Client: What surface does this nanobody cover on its target, a DNA repair protein from Tenacibaculum?

Consultant: It covers a strand and the neighboring helical face, an acidic surface with some hydrophobic side chains between the charges. All structures and binding effects here come from computation, not measurement.

Client: I number each chain sequentially. The target is: MENNILKHKGYFGSIDIDFNENILFGKIIDIDDLVNYEAKTPSELKKVFLEAVEDYLDTCKEIGKIL

The starting nanobody is: QVQLQESGGGLVQAGGSLRLSCAKSGRDERIHRMGWFRQAPGKEREFVAAIRWVRGTTNYADSVKGRFTILRDKGMNTAYLQMNSLEPEDTAVYYCAARTYVGPDPTKFDFWGQGTQVTVSS

Co-folded model of the target and the binder:
Amino acid sequence: MENNILKHKGYFGSIDIDFNENILFGKIIDIDDLVNYEAKTPSELKKVFLEAVEDYLDTCKEIGKIL
Amino acid sequence: QVQLQESGGGLVQAGGSLRLSCAKSGRDERIHRMGWFRQAPGKEREFVAAIRWVRGTTNYADSVKGRFTILRDKGMNTAYLQMNSLEPEDTAVYYCAARTYVGPDPTKFDFWGQGTQVTVSS
Repeated sequence: MENNILKHKGYFGSIDIDFNENILFGKIIDIDDLVNYEAKTPSELKKVFLEAVEDYLDTCKEIGKIL
Repeated sequence: QVQLQESGGGLVQAGGSLRLSCAKSGRDERIHRMGWFRQAPGKEREFVAAIRWVRGTTNYADSVKGRFTILRDKGMNTAYLQMNSLEPEDTAVYYCAARTYVGPDPTKFDFWGQGTQVTVSS
């Protein structure tokens, strides 16, 4: 029971903590590319996850990758 | 790992123009943002320009706005810095930078080139 996953346009993102650098980070789950994000606060993390999904979708469209 | 190679530096007279290039090579990692920084002798490295790789959105330091233009060619994996109306104060080592993760600070980068010298004479 956790709100420990990000969701946007049908994509999900992980949420992790790097205690040494004091950052939140993650990646888009269940895709065959590596799309990472990081931020210092939960609200920033949600914003950068959204940006990461949008950048991924734009890239896929440009190269013709079927989603 | 991402590898960055700058080229195009040199000596130019004040008022002149120069174009720097930064070729990205290495592993096939997705680039989120590329940018340029510079460091004059005795000064801290400072942000010059950045570009979002896919969308093309740009950011510039106030000191170069209107004179410098950052460009990218995704097909050639290359970023450029077009420098016009150069002034002696633009003299510095210019560093290319890249970032593969998405983050909130447009001036934070993880991968760096070795730098290329730009010298603007009066």

How do they meet?

Consultant: The binder's CDR3 runs along the target's strand, with V102 making backbone hydrogen bonds to N36 and E38. Binder residues R30, R52, R55 and K74 form salt bridges among the target's D33, D55, D58 and E62.

Client: What does Y101->T/G103->S do in CDR3?

Consultant: It brings a large predicted gain and becomes the running best. T101 gives up tyrosine's hydrogen bond to the target's E38 but lies against N36, Y37 and E38, while the binder's R99 gains a salt bridge to E38. S103, like glycine, only grazes the target. Threonine's preference for strands may help, though neither mutation is isolated.

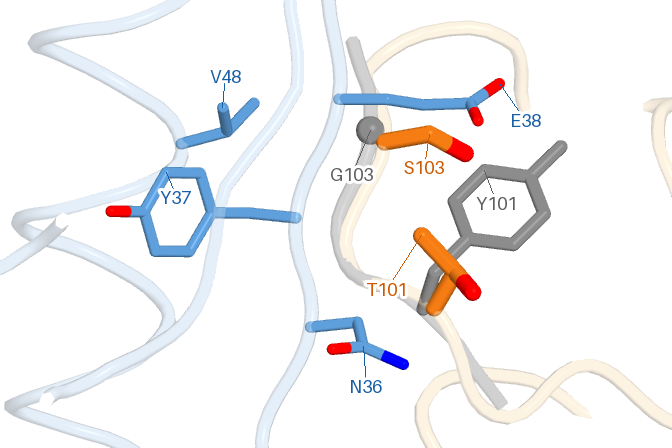
Y101->T/G103->S beside target N36, Y37, E38 and V48, with old side chains gray, new ones orange and target residues blue. Dashes in these pictures mark polar contacts in a single prediction; a bond that most other predictions lack is treated as absent in the text.

Client: And R30->K/T101->N/S103->R/K108->R, spanning CDR1 and CDR3?

Consultant: The calculation strongly disfavors it. The variant cannot be placed reliably, so its contacts are unknown. The binder's R30 and K108 had salt bridges to the target's D33 and E38, and keeping those charges is not enough in this combination.

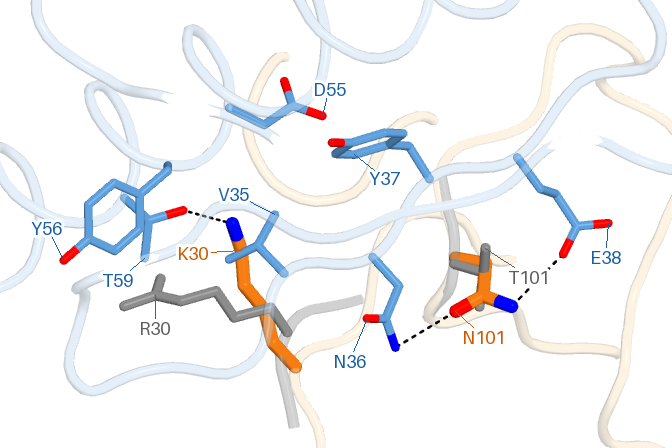
R30->K/T101->N near target N36, Y37, E38 and Y56.

Client: How about R55->K/P104->G, in CDR2 and CDR3?

Consultant: That underperforms in silico. The binder's position 55 loses its salt bridge to the target's D55, and G104 merely brushes V48 where proline rested against A39. Glycine may also loosen the loop.

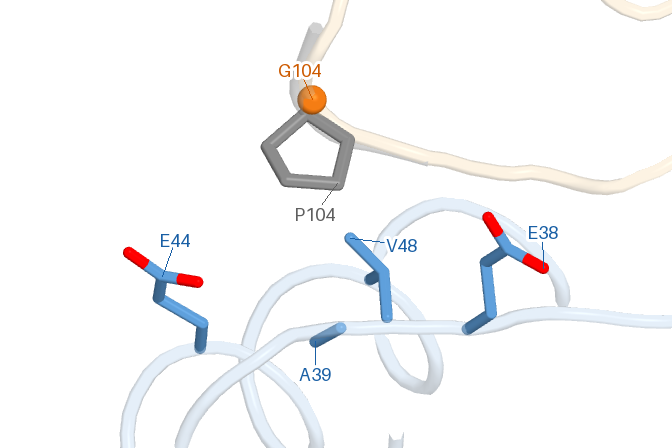
P104->G near target A39, E44 and V48.

Client: What happens with R52->Y/S103->R, in the same loops?

Consultant: It is predicted to be very damaging. Tyrosine loses the binder's salt bridges from position 52 to the target's E51 and D55. R103 pairs with the target's E38, but the binder's R99 and K108 both let go of it, suggesting competition for one carboxylate.

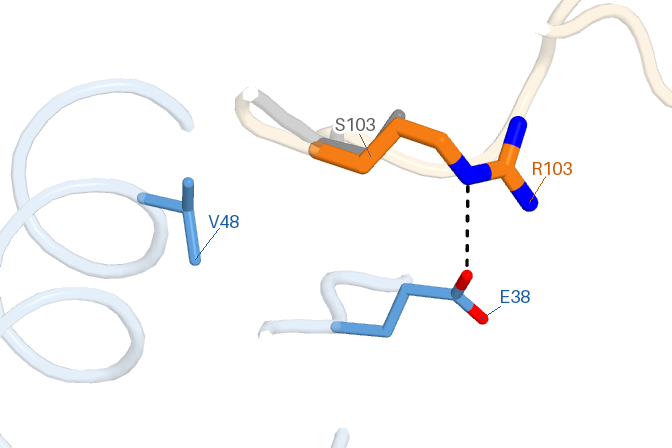
S103->R beside target E38 and V48.

Client: And R30->F/T101->M/S103->K?

Consultant: This is much less likely to bind, by the model, and has no dependable placement. It removes the charge that paired with the target's D33 and lengthens two side chains along the strand. Either could be responsible.

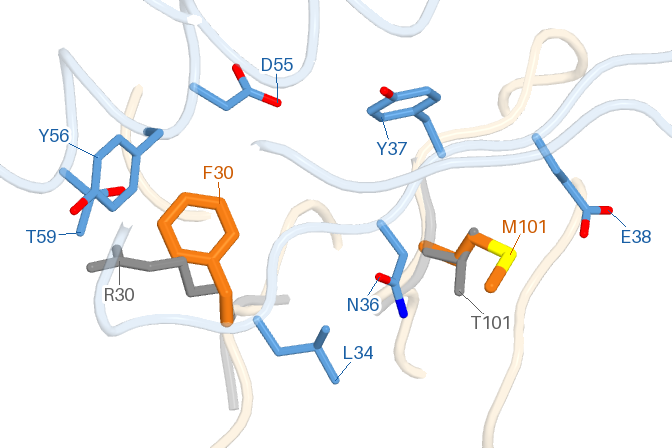
R30->F/T101->M near target L34, N36, Y37 and Y56.

Client: What about H32->Y/R52->K/P104->S, one in each CDR?

Consultant: The calculation favors it, and it becomes the running best. Histidine only skimmed the target's D55, whereas Y32 leans on E51 and hydrogen bonds to it. K52 keeps the E51 salt bridge but drops D55, and S104 trades contact with A39 for light touches on E44 and V48. Tyrosine's longer reach is a plausible explanation.

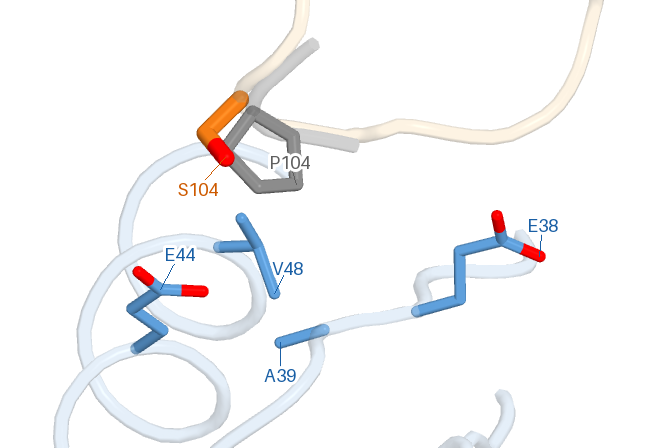
P104->S near target A39, E44 and V48.

Client: How does V54->T/V102->E/S104->N fare?

Consultant: It is a large predicted loss, with no trustworthy binding geometry. The binder's V54, in CDR2, and S104 made only light contacts, but V102 nestled among the target's Y37, V48, E51 and A52. A carboxylate probably suits that greasy site poorly, especially beside E51.

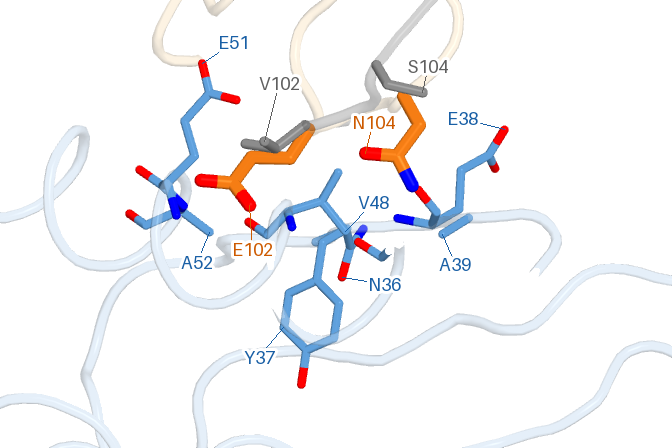
V102->E/S104->N laid onto the earlier design's pose, near target Y37, E44, V48 and E51.

Client: And R30->I/V54->S?

Consultant: The variant is disfavored. I30 contacts the target's D33, Y56 and T59 but cannot make the salt bridge that arginine has with D55 in the running best. S54 settles against that aspartate and the binder's R55 pairs with it, apparently without compensating.

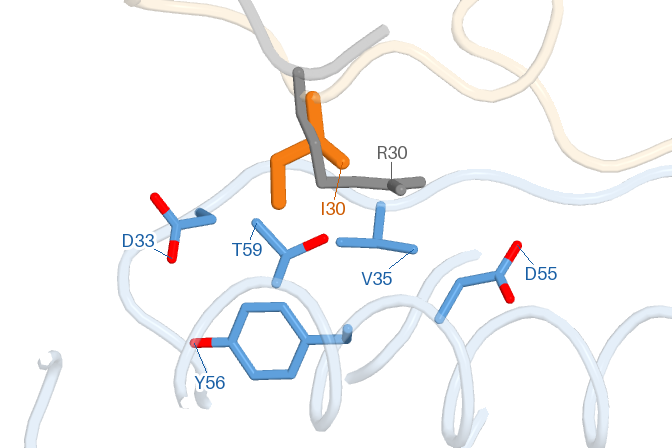
R30->I near target D33, D55, Y56 and T59.

Client: What of R55->Y/R99->L/V102->I?

Consultant: It underperforms badly in silico, leaving the docking uncertain. The binder's R55 hardly reached the target, but leucine cannot reproduce R99's salt bridge to the target's E38. Isoleucine might also crowd valine's site, though the effects cannot be separated.

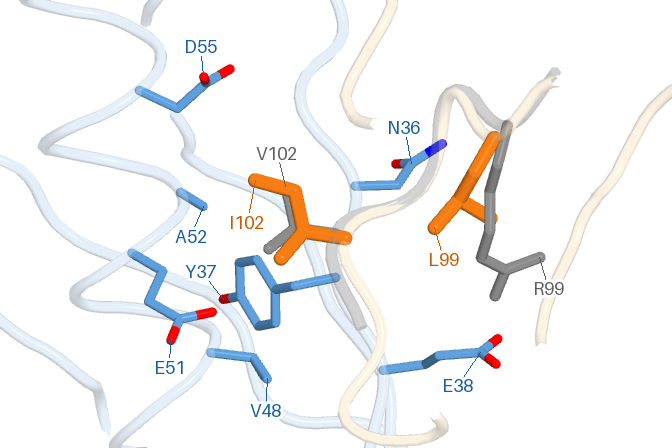
V102->I/R99->L near target Y37, E38, V48 and A52.

Client: Then R55->S/V102->N/S103->N?

Consultant: The model finds it far less likely to bind and offers no reliable arrangement. Asparagine would put a polar amide against the target's V48 and A52, where burying it is probably costly.

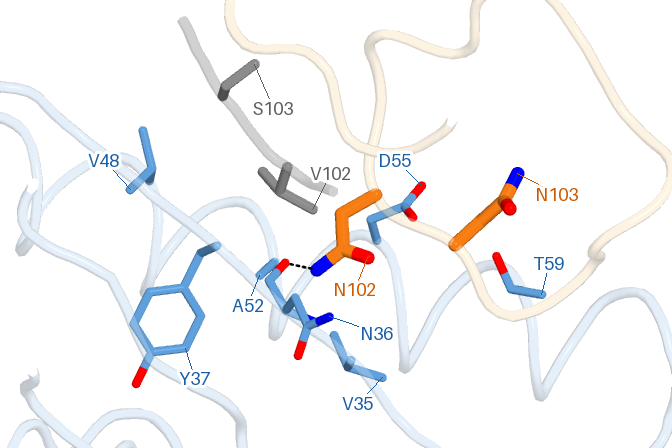
V102->N/S103->N near target N36, Y37, V48 and A52.

Client: And Y32->H/V54->R/K108->D?

Consultant: That is predicted to be damaging. R54 gains a hydrogen bond to the target's T59 and a salt bridge to E62. However, H32 loses the hydrogen bond to E51, and D108 turns a salt bridge with E38 into a meeting of like charges, which may outweigh the additions.

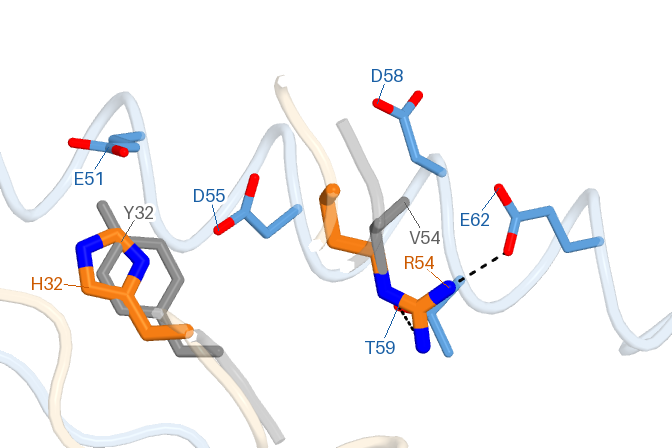
V54->R/Y32->H near target E51, D55, T59 and E62.

Client: What about I31->V/R55->K/F109->M, across the three CDRs?

Consultant: It is predicted to be advantageous and becomes the running best. The binder's positions 31 and 109 have no stable target contact before or after, and position 55 just shifts a faint touch from the target's E54 to E51. The contacts do not explain this gain.

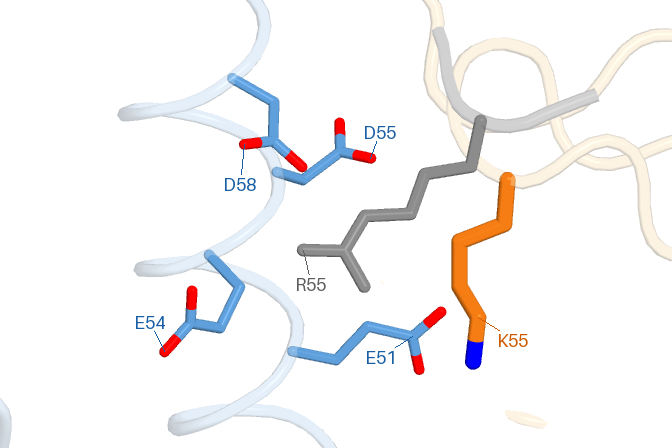
R55->K near target E51, E54, D55 and D58.

Client: How does R30->A/V54->K/V102->F do?

Consultant: It gives a predicted loss, and the binder shifts. F102 loses valine's backbone hydrogen bond to the target's E38 and its contact with Y37, perhaps because the ring is too large. A30 loses arginine's hydrogen bond to T59, and K54 pairs with D33. The binder's Y32 and K52 move from E51 to D55.

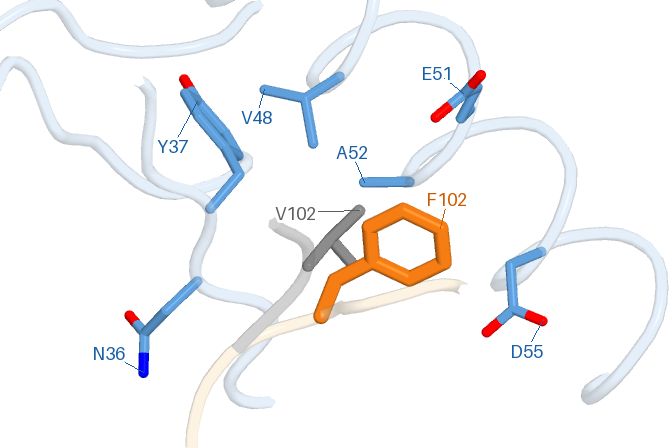
V102->F among target Y37, V48, E51 and A52.

Client: And Y32->H/T101->Y?

Consultant: These reversions are strongly disfavored by the calculation. H32 lets go of the target's E51, Y101 lacks threonine's contact with Y37, and the binder's R99 loses E38, although S103 and S104 gain hydrogen bonds there. This suggests that Y32, T101 or both contributed to the earlier gains.

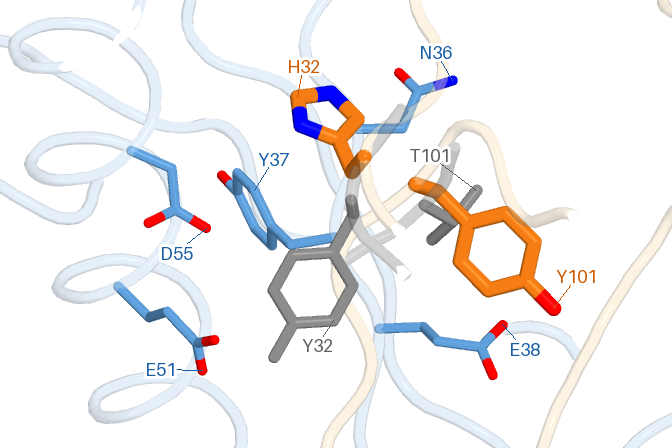
T101->Y/Y32->H near target N36, Y37, E38 and E51.

Client: What does R30->I/T101->W/M109->F give?

Consultant: A large predicted loss, without a credible model of the complex. Isoleucine cannot make R30's hydrogen bond to the target's T59, and tryptophan may fit poorly where threonine lay along the strand. The binder's M109 had no lasting contact to lose.

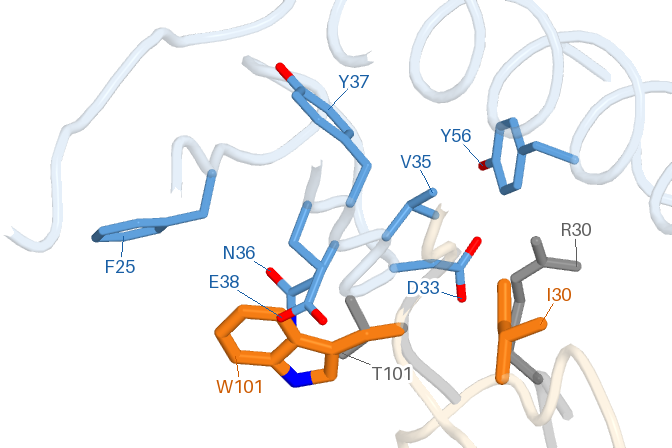
R30->I/T101->W near target D33, N36, Y37 and Y56.

Client: And R30->W/S103->K/K108->N?

Consultant: This underperforms sharply in silico, and its position on the target is unresolved. It replaces the arginine beside the target's Y56 and T59 and removes K108's charge near E38. Lysine at binder position 103 does not rescue it.

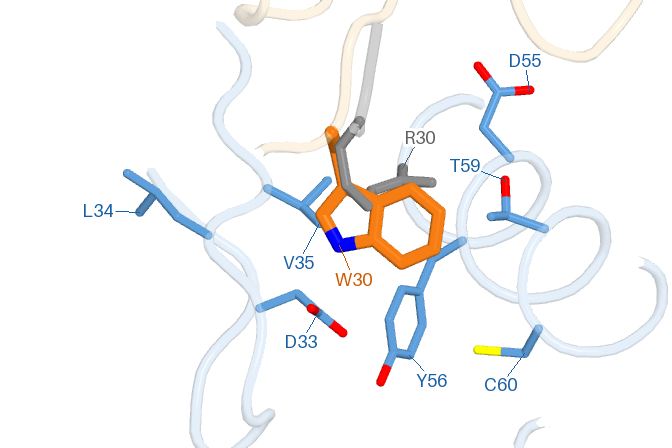
R30->W near target D33, Y56 and T59.

Client: How about T100->V/T101->S/V102->P, all in CDR3?

Consultant: The variant is much less likely to bind, by the model. Proline has no amide hydrogen, and the backbone hydrogen bond to the target's N36 disappears. S101 hydrogen bonds to N36 but leaves Y37 and E38, while V100 loses a faint touch on N36. S104 gains a backbone bond to E38, yet the disturbed strand pairing probably matters more.

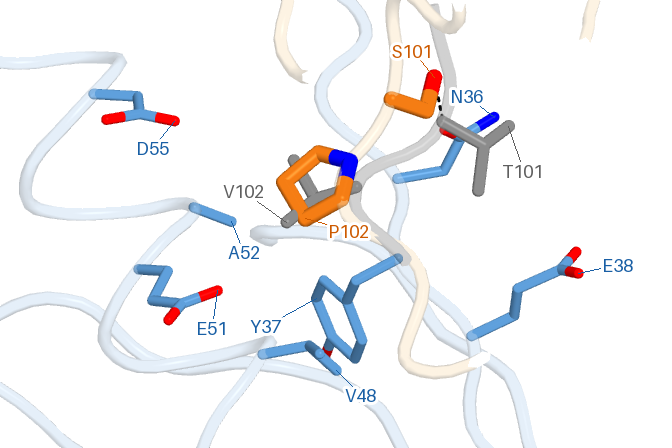
V102->P/T101->S near target N36, Y37, E38 and V48.

Client: And R27->E/D28->T/E29->H/R99->Q, mostly in CDR1?

Consultant: It outperforms the running best in silico and is kept. The binder's positions 27 and 28 make no steady contact either way, H29 newly grazes the target's D33, T59 and I63, and Y32 gains contact with D55. Q99 gives up the E38 salt bridge, so that pairing appears dispensable here. The contacts leave the gain largely unexplained.

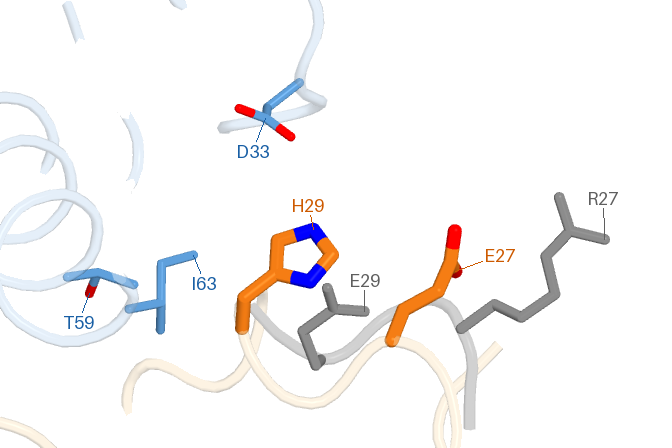
E29->H/R27->E with target D33, T59 and I63.

Client: Which design is best overall?

Consultant: That last variant, which the calculation strongly favors over the start, with a confidently modelled interface. It carries Y101->T/G103->S, H32->Y/R52->K/P104->S, I31->V/R55->K/F109->M and R27->E/D28->T/E29->H/R99->Q.

Its sequence is: QVQLQESGGGLVQAGGSLRLSCAKSGETHRVYRMGWFRQAPGKEREFVAAIKWVKGTTNYADSVKGRFTILRDKGMNTAYLQMNSLEPEDTAVYYCAAQTTVSSDPTKMDFWGQGTQVTVSS

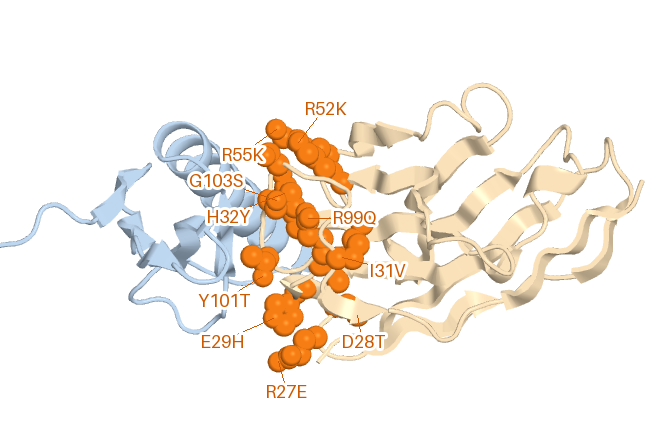
The final complex, target pale blue and binder pale orange, with side chains that differ from the start as orange spheres.

Client: What does this target want from a binder?

Consultant: The predictions favor a CDR3 paired with the target's strand. That means a compact, branched T101 along N36, Y37 and E38, and a small hydrophobic V102 that makes backbone bonds to N36 and E38 while touching Y37 and A52. Serines suit binder positions 103 and 104, the latter ending up hydrogen bonded to the target's E44.

Around this core, they favor the binder's Y32 hydrogen bonding to E51, and lysines facing target acids: K55 with E51, K108 with E38 and the framework's K74 with E62.

They argue against bulky, polar or proline replacements at binder position 102, long basic side chains at 103 and an acid at 108. Every variant replacing T101 or R30 also fares worse. Since the mutations come in groups, these are patterns rather than individual effects, but extra salt bridges alone do not secure better predicted binding.